# Shaping a minibinder for SecB

A phenylalanine on an exposed β-strand is the landmark of this site on SecB, a protein-export chaperone from Gammaproteobacteria. A 92-residue minibinder pairs its own strand with that one and lays its helices over the neighboring surface.

Target sequence: MDKELISQAIKSLELIDIHLYSTSIARFEEISADSYPDEMAQQNKISIKAEFLEKADESDDSKLIHAKVEFGLRFIEEEEGSDIKTLAEIEACFIAKYHQLADISEEAISEFMQFNVVHNVWPFWREHAFRSAAQAKLPTPMISLFKPASE

Starting binder: FKEGYRPLGVLDNEVDWVPLDPDFPNMIALYAAVIALRAVKRQFKGIDDIDVEELAREVARRYYGDYLSEEEYERKLKRFLEFVEEQERRRQ

Predicted structure:
Amino acid sequence: MDKELISQAIKSLELIDIHLYSTSIARFEEISADSYPDEMAQQNKISIKAEFLEKADESDDSKLIHAKVEFGLRFIEEEEGSDIKTLAEIEACFIAKYHQLADISEEAISEFMQFNVVHNVWPFWREHAFRSAAQAKLPTPMISLFKPASE
Amino acid sequence: FKEGYRPLGVLDNEVDWVPLDPDFPNMIALYAAVIALRAVKRQFKGIDDIDVEELAREVARRYYGDYLSEEEYERKLKRFLEFVEEQERRRQ
């Protein structure tokens, strides 16, 4: 990881928006916080799709970074072999938007977006997942705090 | 998408359903960062033979290196490298 490129991007990028884009709660089996299999396990997923955009107007060279960050967690029951049975899942997609305040290399912006976007959005996902599980009376998922990078 | 804007570039990466490790629950986020850095190097530098273990060591050091005791750090790093190696094997 190139600390100089990341430091340059941090000074040149401003987070302007994080919001929930879409979410789903699906219960495939009749489980609850009080009644679920002894062998229940959790799986997670994450997807990041980032677009780097520029204003088409010649008099305005604003640049926008638009990231869709999808998170998922699901409760499963493992069976012998590789078979799994999905019991319930929670998914959410968040949008994070950044303004580019100064010219920096596209490579530096890409490294920042792939690394820092998850860091910026993670607390929103964690709160959403906990709240959604509680509201649906599903078991409490395990989603730890995502610590900031050193320095 | 935004009205009046045109795309300059797109990055896409994914870590599909992986088991939660209760002793290291944010491991998926750290691995997502490793995959993102590899994608950047491939797309922008044309480097296809990237030492993923070296990237993983860098990410782990940044997140835990100053926070944990040496013993705890080495234990978490070992588990993370095993996870990364297994995930890379699945991607073949």

All structures and outcomes here are computed rather than measured, reflecting how a prediction model judges each variant's interface. Each mutant makes one swap in the parent sequence, the best binder so far, and the swap is kept only if the mutant outperforms it in silico.

## 1. Ile28Phe

Problem: Ile28, in the binder's first helix, rests against target Asn44, Lys45 and Ile46. What does phenylalanine do here?

Solution: Ile28Phe is predicted to diminish binding sharply. The complex can no longer be modelled with confidence. The rigid ring may be too bulky to fit between the helix and the target strand.

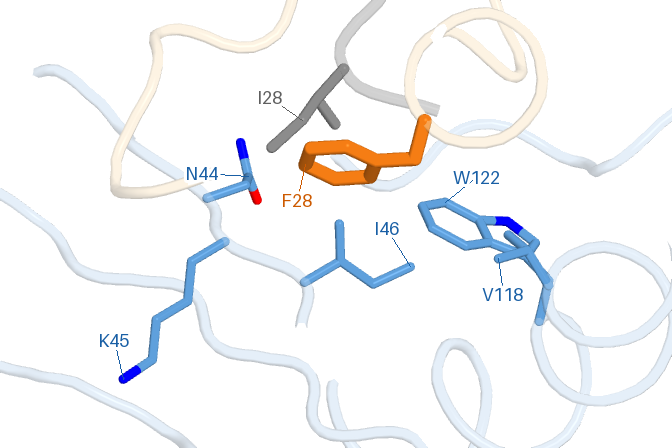
Ile28Phe with target Asn44, Lys45, Ile46, Val118 and Trp122; the old side chain is gray, the new one orange and target residues blue. Throughout, dashed lines are the polar contacts of just the one model drawn; the text follows the consensus of the predictions, so the two can differ.

## 2. Ala32Gly

Problem: One turn along, binder Ala32 touches target Ile46. What follows when glycine replaces it?

Solution: The mutant underperforms in silico. Gly32 has no stable partner, and contacts with target Ile48, Phe115 and Met142 also disappear. Removing the methyl group probably leaves a gap and loosens the helix.

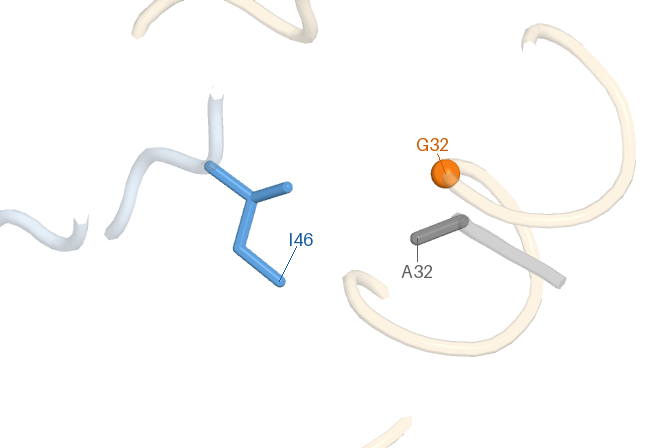
Ala32Gly with target Ile46.

## 3. Leu11Ser

Problem: On the binder strand, Leu11 forms a backbone hydrogen bond with target Ala50 and nestles against Phe52, Ser110 and Gln114. How does serine compare?

Solution: The swap is predicted to be deleterious, and the binder's placement becomes uncertain. Small, polar serine probably cannot cover the target's aromatic ring as leucine does.

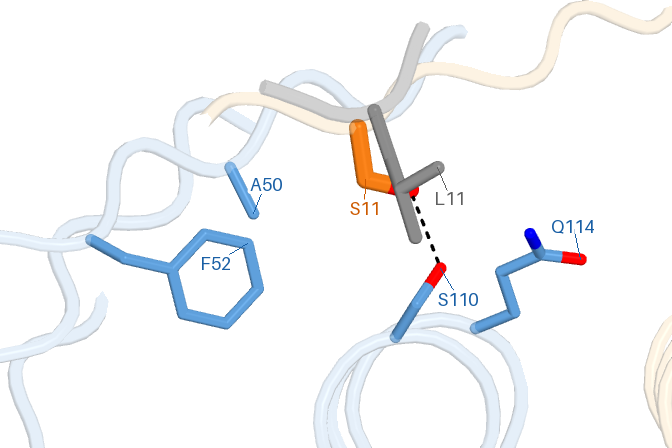
Leu11Ser with target Ala50, Phe52, Ser110 and Gln114.

## 4. Leu8Lys

Problem: Binder Leu8, on the same strand, pairs its backbone with target Phe52 and contacts that residue, Leu53, Glu54 and Lys63. What happens with lysine?

Solution: Predicted binding diminishes steeply, and no reliable pose emerges. Although target Glu54 offers an opposite charge, lost hydrophobic packing and repulsion from target Lys63 may outweigh it.

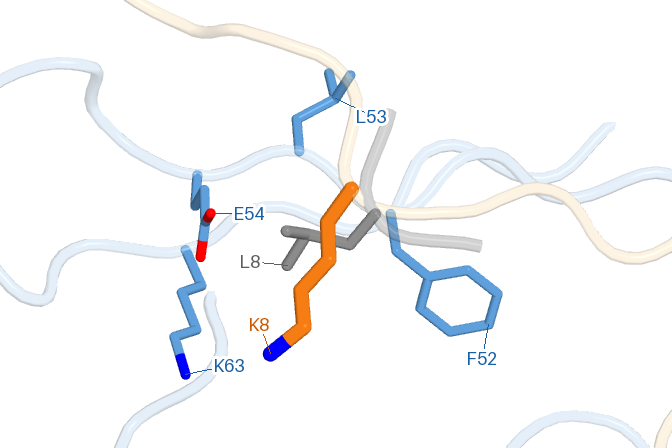
Leu8Lys with target Phe52, Leu53, Glu54 and Lys63.

## 5. Glu58Arg

Problem: Glu58, in the binder's second helix, touches target Met1 and hydrogen-bonds to its backbone. What does reversing the charge with arginine do?

Solution: This mutant underperforms badly in silico, leaving no trustworthy model of the complex. Glutamate plausibly suits the target's positively charged amino terminus, which arginine would repel.

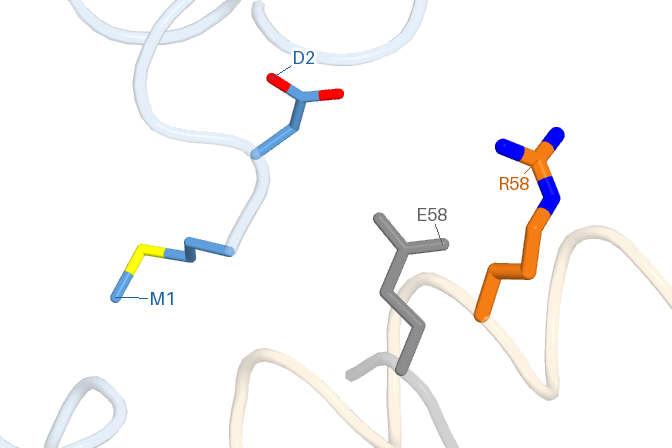
Glu58Arg with target Met1 and Asp2.

## 6. Leu20Asn

Problem: In the loop after the binder strand, Leu20 makes a backbone hydrogen bond with target Gln42 and leans on Gln42 and Met142. How does asparagine fare?

Solution: Leu20Asn is predicted to boost binding and joins the parent sequence. Asn20 keeps the links to target Gln42 and adds hydrogen bonds to Asn44 and the Met142 backbone, suggesting that an amide suits these polar groups. The pose also shifts: binder Asp23 forms a salt bridge with target Lys147, and binder Phe24 meets target Asn44 and Trp122. Meanwhile, the binder strand gives up packing against target Ser47, Ile48 and Gln114.

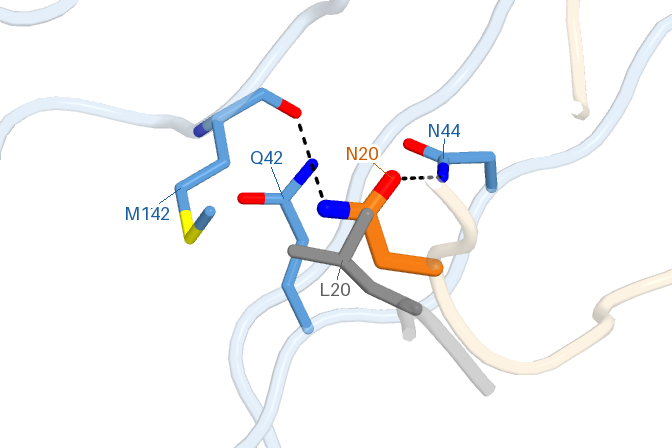
Leu20Asn with target Gln42, Asn44 and Met142.

## 7. Lys41Ala

Problem: Lys41, in the binder's first helix, has no lasting contact with the target. What is the effect of trimming it to alanine?

Solution: The swap is predicted to diminish binding. Ala41 likewise lacks a partner, while binder Tyr64 and Leu68 lose touch with target Ala149 and Ser150. Local contacts do not explain the result.

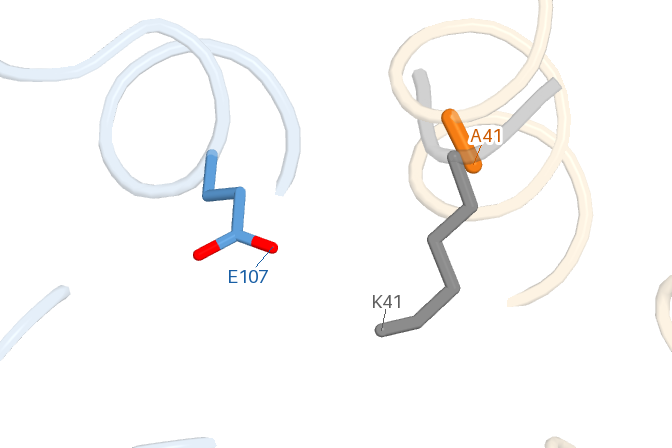
Lys41Ala with target Glu107.

## 8. Lys2Leu

Problem: In the binder's opening loop, Lys2 forms a salt bridge with target Glu51 and touches His66. What does leucine change?

Solution: The swap is predicted to be neutral, so Lys2 stays. Leu2 lies against target Leu53, Leu64 and His66, and the pose shifts, exchanging several contacts elsewhere. New hydrophobic packing may roughly offset the lost charge pair.

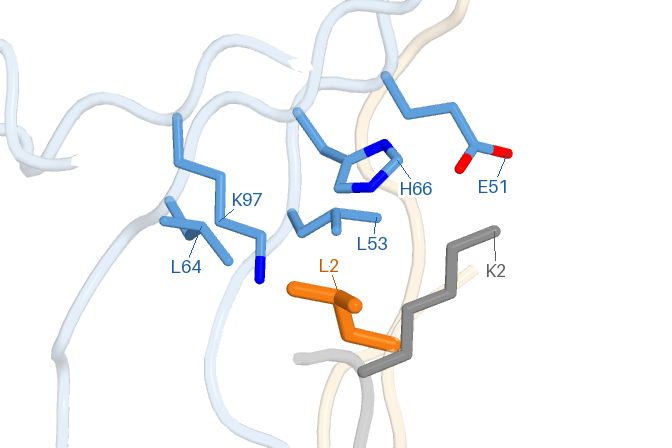
Lys2Leu with target Glu51, Leu53, Leu64, His66 and Lys97.

## 9. Asn13Val

Problem: Asn13, on the binder strand, now meets target Ile48 only through a backbone hydrogen bond. How does valine compare?

Solution: Asn13Val far outperforms the parent sequence in silico and is carried forward. Val13 keeps the hydrogen bond and also packs against target Ile48. Valine probably helps twice over, since its β-branched shape favors a strand and its nonpolar surface matches isoleucine.

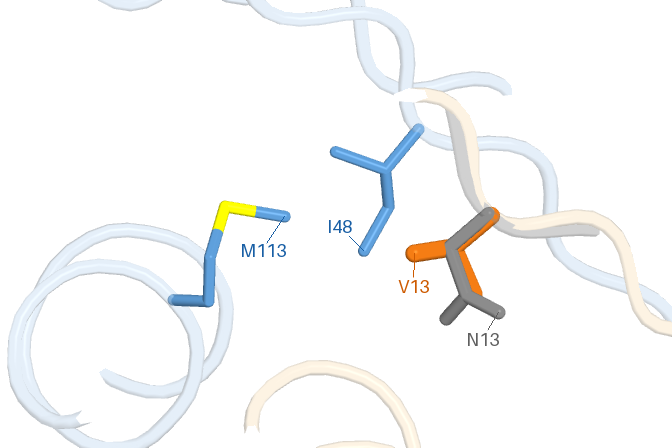
Asn13Val with target Ile48 and Met113.

## 10. Leu68Tyr

Problem: Leu68, in the loop after the binder's second helix, touches Ser150 in the target's tail. What happens with tyrosine?

Solution: The swap is predicted to be strongly deleterious. Tyr68 makes no consistent target contact. Elsewhere, the binder gains a contact with target Glu107 but loses packing against Ile48 and Glu106 and a hydrogen bond to Lys147. The large ring may fit poorly and unsettle the wider interface.

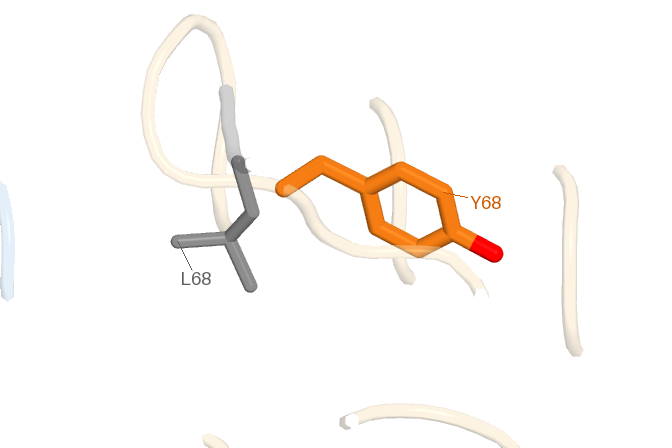
Leu68Tyr, with the parent binder overlaid on the mutant's pose.

## 11. Pro19Leu

Problem: Pro19, in a binder loop, only grazes target Gln42 and Gln43. Does leucine make a difference?

Solution: Predicted binding is essentially unchanged, and proline remains. Leu19 brushes target Ala41, Gln42, Gln43 and Ile76. Neither side chain seems to bury enough surface to matter.

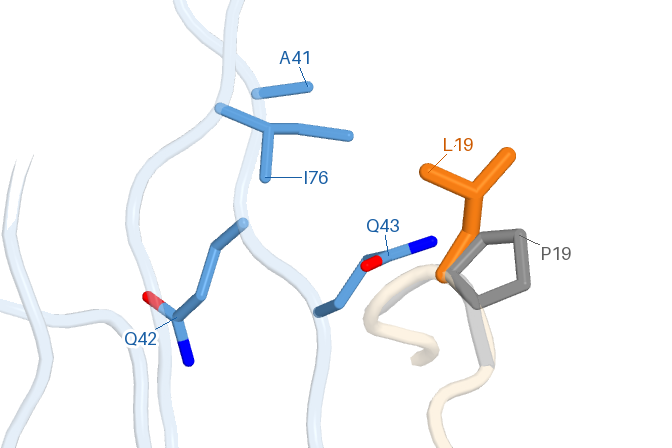
Pro19Leu with target Ala41, Gln42, Gln43 and Ile76.

## 12. Trp17Ser

Problem: In the same binder loop, Trp17 spans two target strands, touching Gln43, Asn44, Lys45, Gly72, Leu73 and Arg74. How does serine fare?

Solution: Trp17Ser underperforms by a wide margin in silico. Ser17 makes only a backbone hydrogen bond with target Asn44, and some distant contacts fade too. The likely cause is the loss of the broad indole surface.

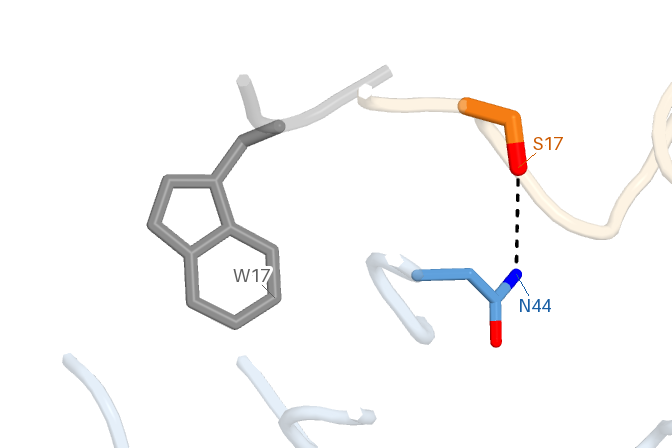
Trp17Ser with target Asn44, the parent binder overlaid on the mutant's pose.

## 13. Trp17His

Problem: Binder Trp17 still covers target residues 43–45 and 72–74 in the parent sequence. What does another aromatic residue, histidine, do there?

Solution: It is predicted to diminish binding, though less than serine. His17 touches target Gln43, Lys45 and Arg74 and bonds to the Asn44 backbone, but misses Gly72 and Leu73. Together, the two mutants suggest that this patch rewards wider coverage.

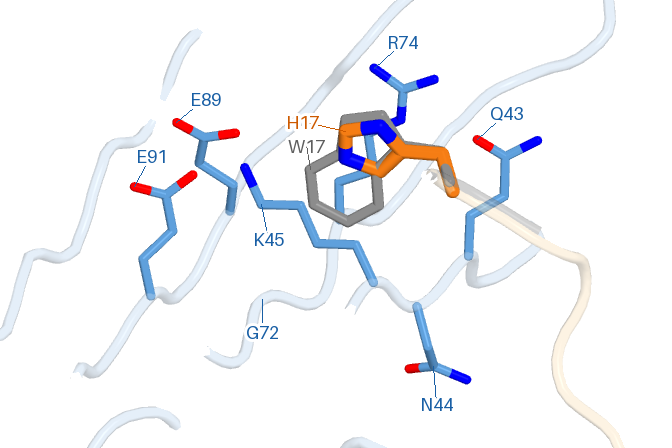
Trp17His with target Gln43, Asn44, Lys45, Gly72 and Arg74.

## 14. Ala36Tyr

Problem: Ala36, in the binder's first helix, sits against target Ser110. What follows from a swap to tyrosine?

Solution: The change is predicted to be deleterious. Tyr36 reaches target Phe52 instead of Ser110, and binder Pro22 loses its backbone hydrogen bond to target Ser144. The extra bulk may keep the helix from seating closely.

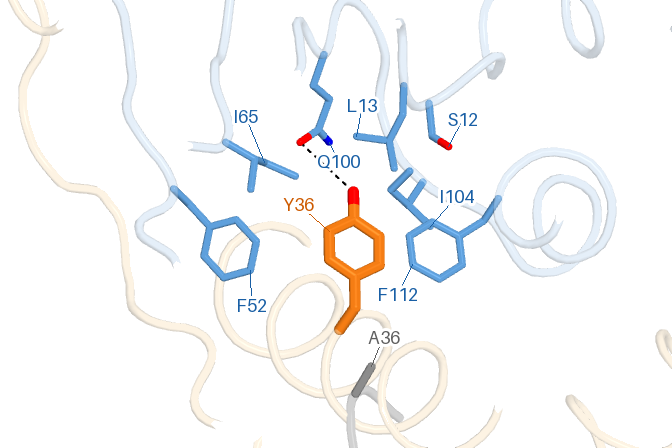
Ala36Tyr with target Leu13, Phe52, Ile65, Ile104 and Phe112.

## 15. Leu68Val

Problem: Binder Leu68 rests on target Ser150. How does the shorter valine compare?

Solution: The two perform about equally in silico, so leucine is retained. Val68 preserves the contact that tyrosine loses, suggesting that a modest aliphatic side chain is enough.

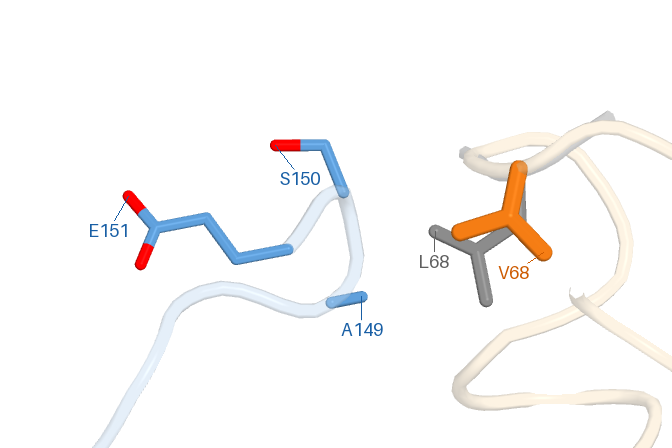
Leu68Val with target Ala149, Ser150 and Glu151.

## 16. Phe1Met

Problem: The binder's first residue, Phe1, contacts target Leu53, Leu64, His66 and Lys97. What does methionine do in its place?

Solution: The swap is predicted to be neutral and is not kept. The methionine finds no stable partner, so the contacts alone do not explain the tie. Packing at a mobile chain end may contribute little.

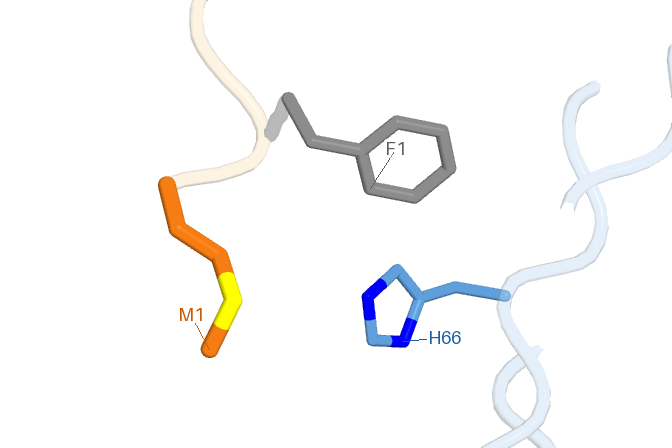
Phe1Met with target His66, the parent binder overlaid on the mutant's pose.

## 17. Gly9Leu

Problem: Gly9, on the binder strand, shares a backbone hydrogen bond with target Phe52. What happens when it becomes leucine?

Solution: Gly9Leu is predicted to be beneficial and enters the parent sequence. Leu9 keeps the bond and settles against target Phe52 and Ile109, while binder Leu8 stops packing against Phe52. Binder Val10 and Arg62 gain contacts with target Glu51 and Gln114, respectively. Leucine probably fills hydrophobic space between the target's strand and helix, and may stiffen the binder strand.

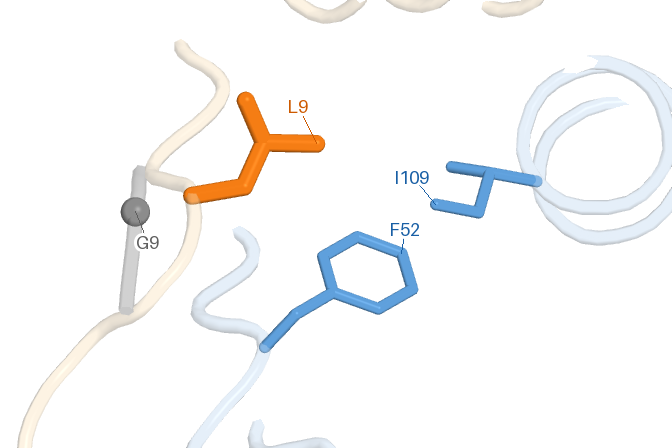
Gly9Leu with target Phe52 and Ile109.

## What does SecB want from a binder?

The best design in the series combines Gly9Leu, Asn13Val and Leu20Asn. It far outperforms the starting binder in silico, and its interface is modelled with confidence.

Final binder: FKEGYRPLLVLDVEVDWVPNDPDFPNMIALYAAVIALRAVKRQFKGIDDIDVEELAREVARRYYGDYLSEEEYERKLKRFLEFVEEQERRRQ

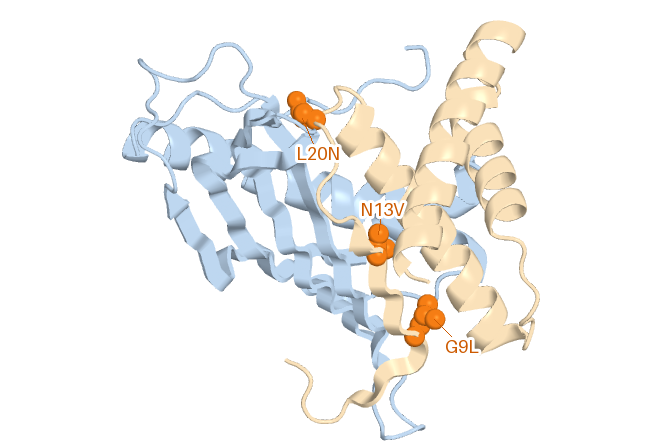
The final complex, with the target pale blue, the binder pale orange and side chains that differ from the start as orange spheres.

The predictions favor a binder strand that pairs with the target from Ile46 to Glu54 and carries hydrophobic side chains: leucines at binder positions 8, 9 and 11 around target Phe52, and valine at 13 beside target Ile48. In the following binder loop, they favor a broad tryptophan at 17 and a hydrogen-bonding asparagine at 20.

In the binder's helices, the preferred residues are isoleucine at 28, alanine at 32 and 36, glutamate at 58 and, for unclear reasons, lysine at 41. Loop position 68 accepts leucine or valine, and positions 1, 2 and 19 tolerate the swaps tried.

The predictions argue against aromatic bulk at binder positions 28, 36 and 68, positive charge at 8 or 58, polar side chains at 11 or 13, and smaller residues at 17 or 32.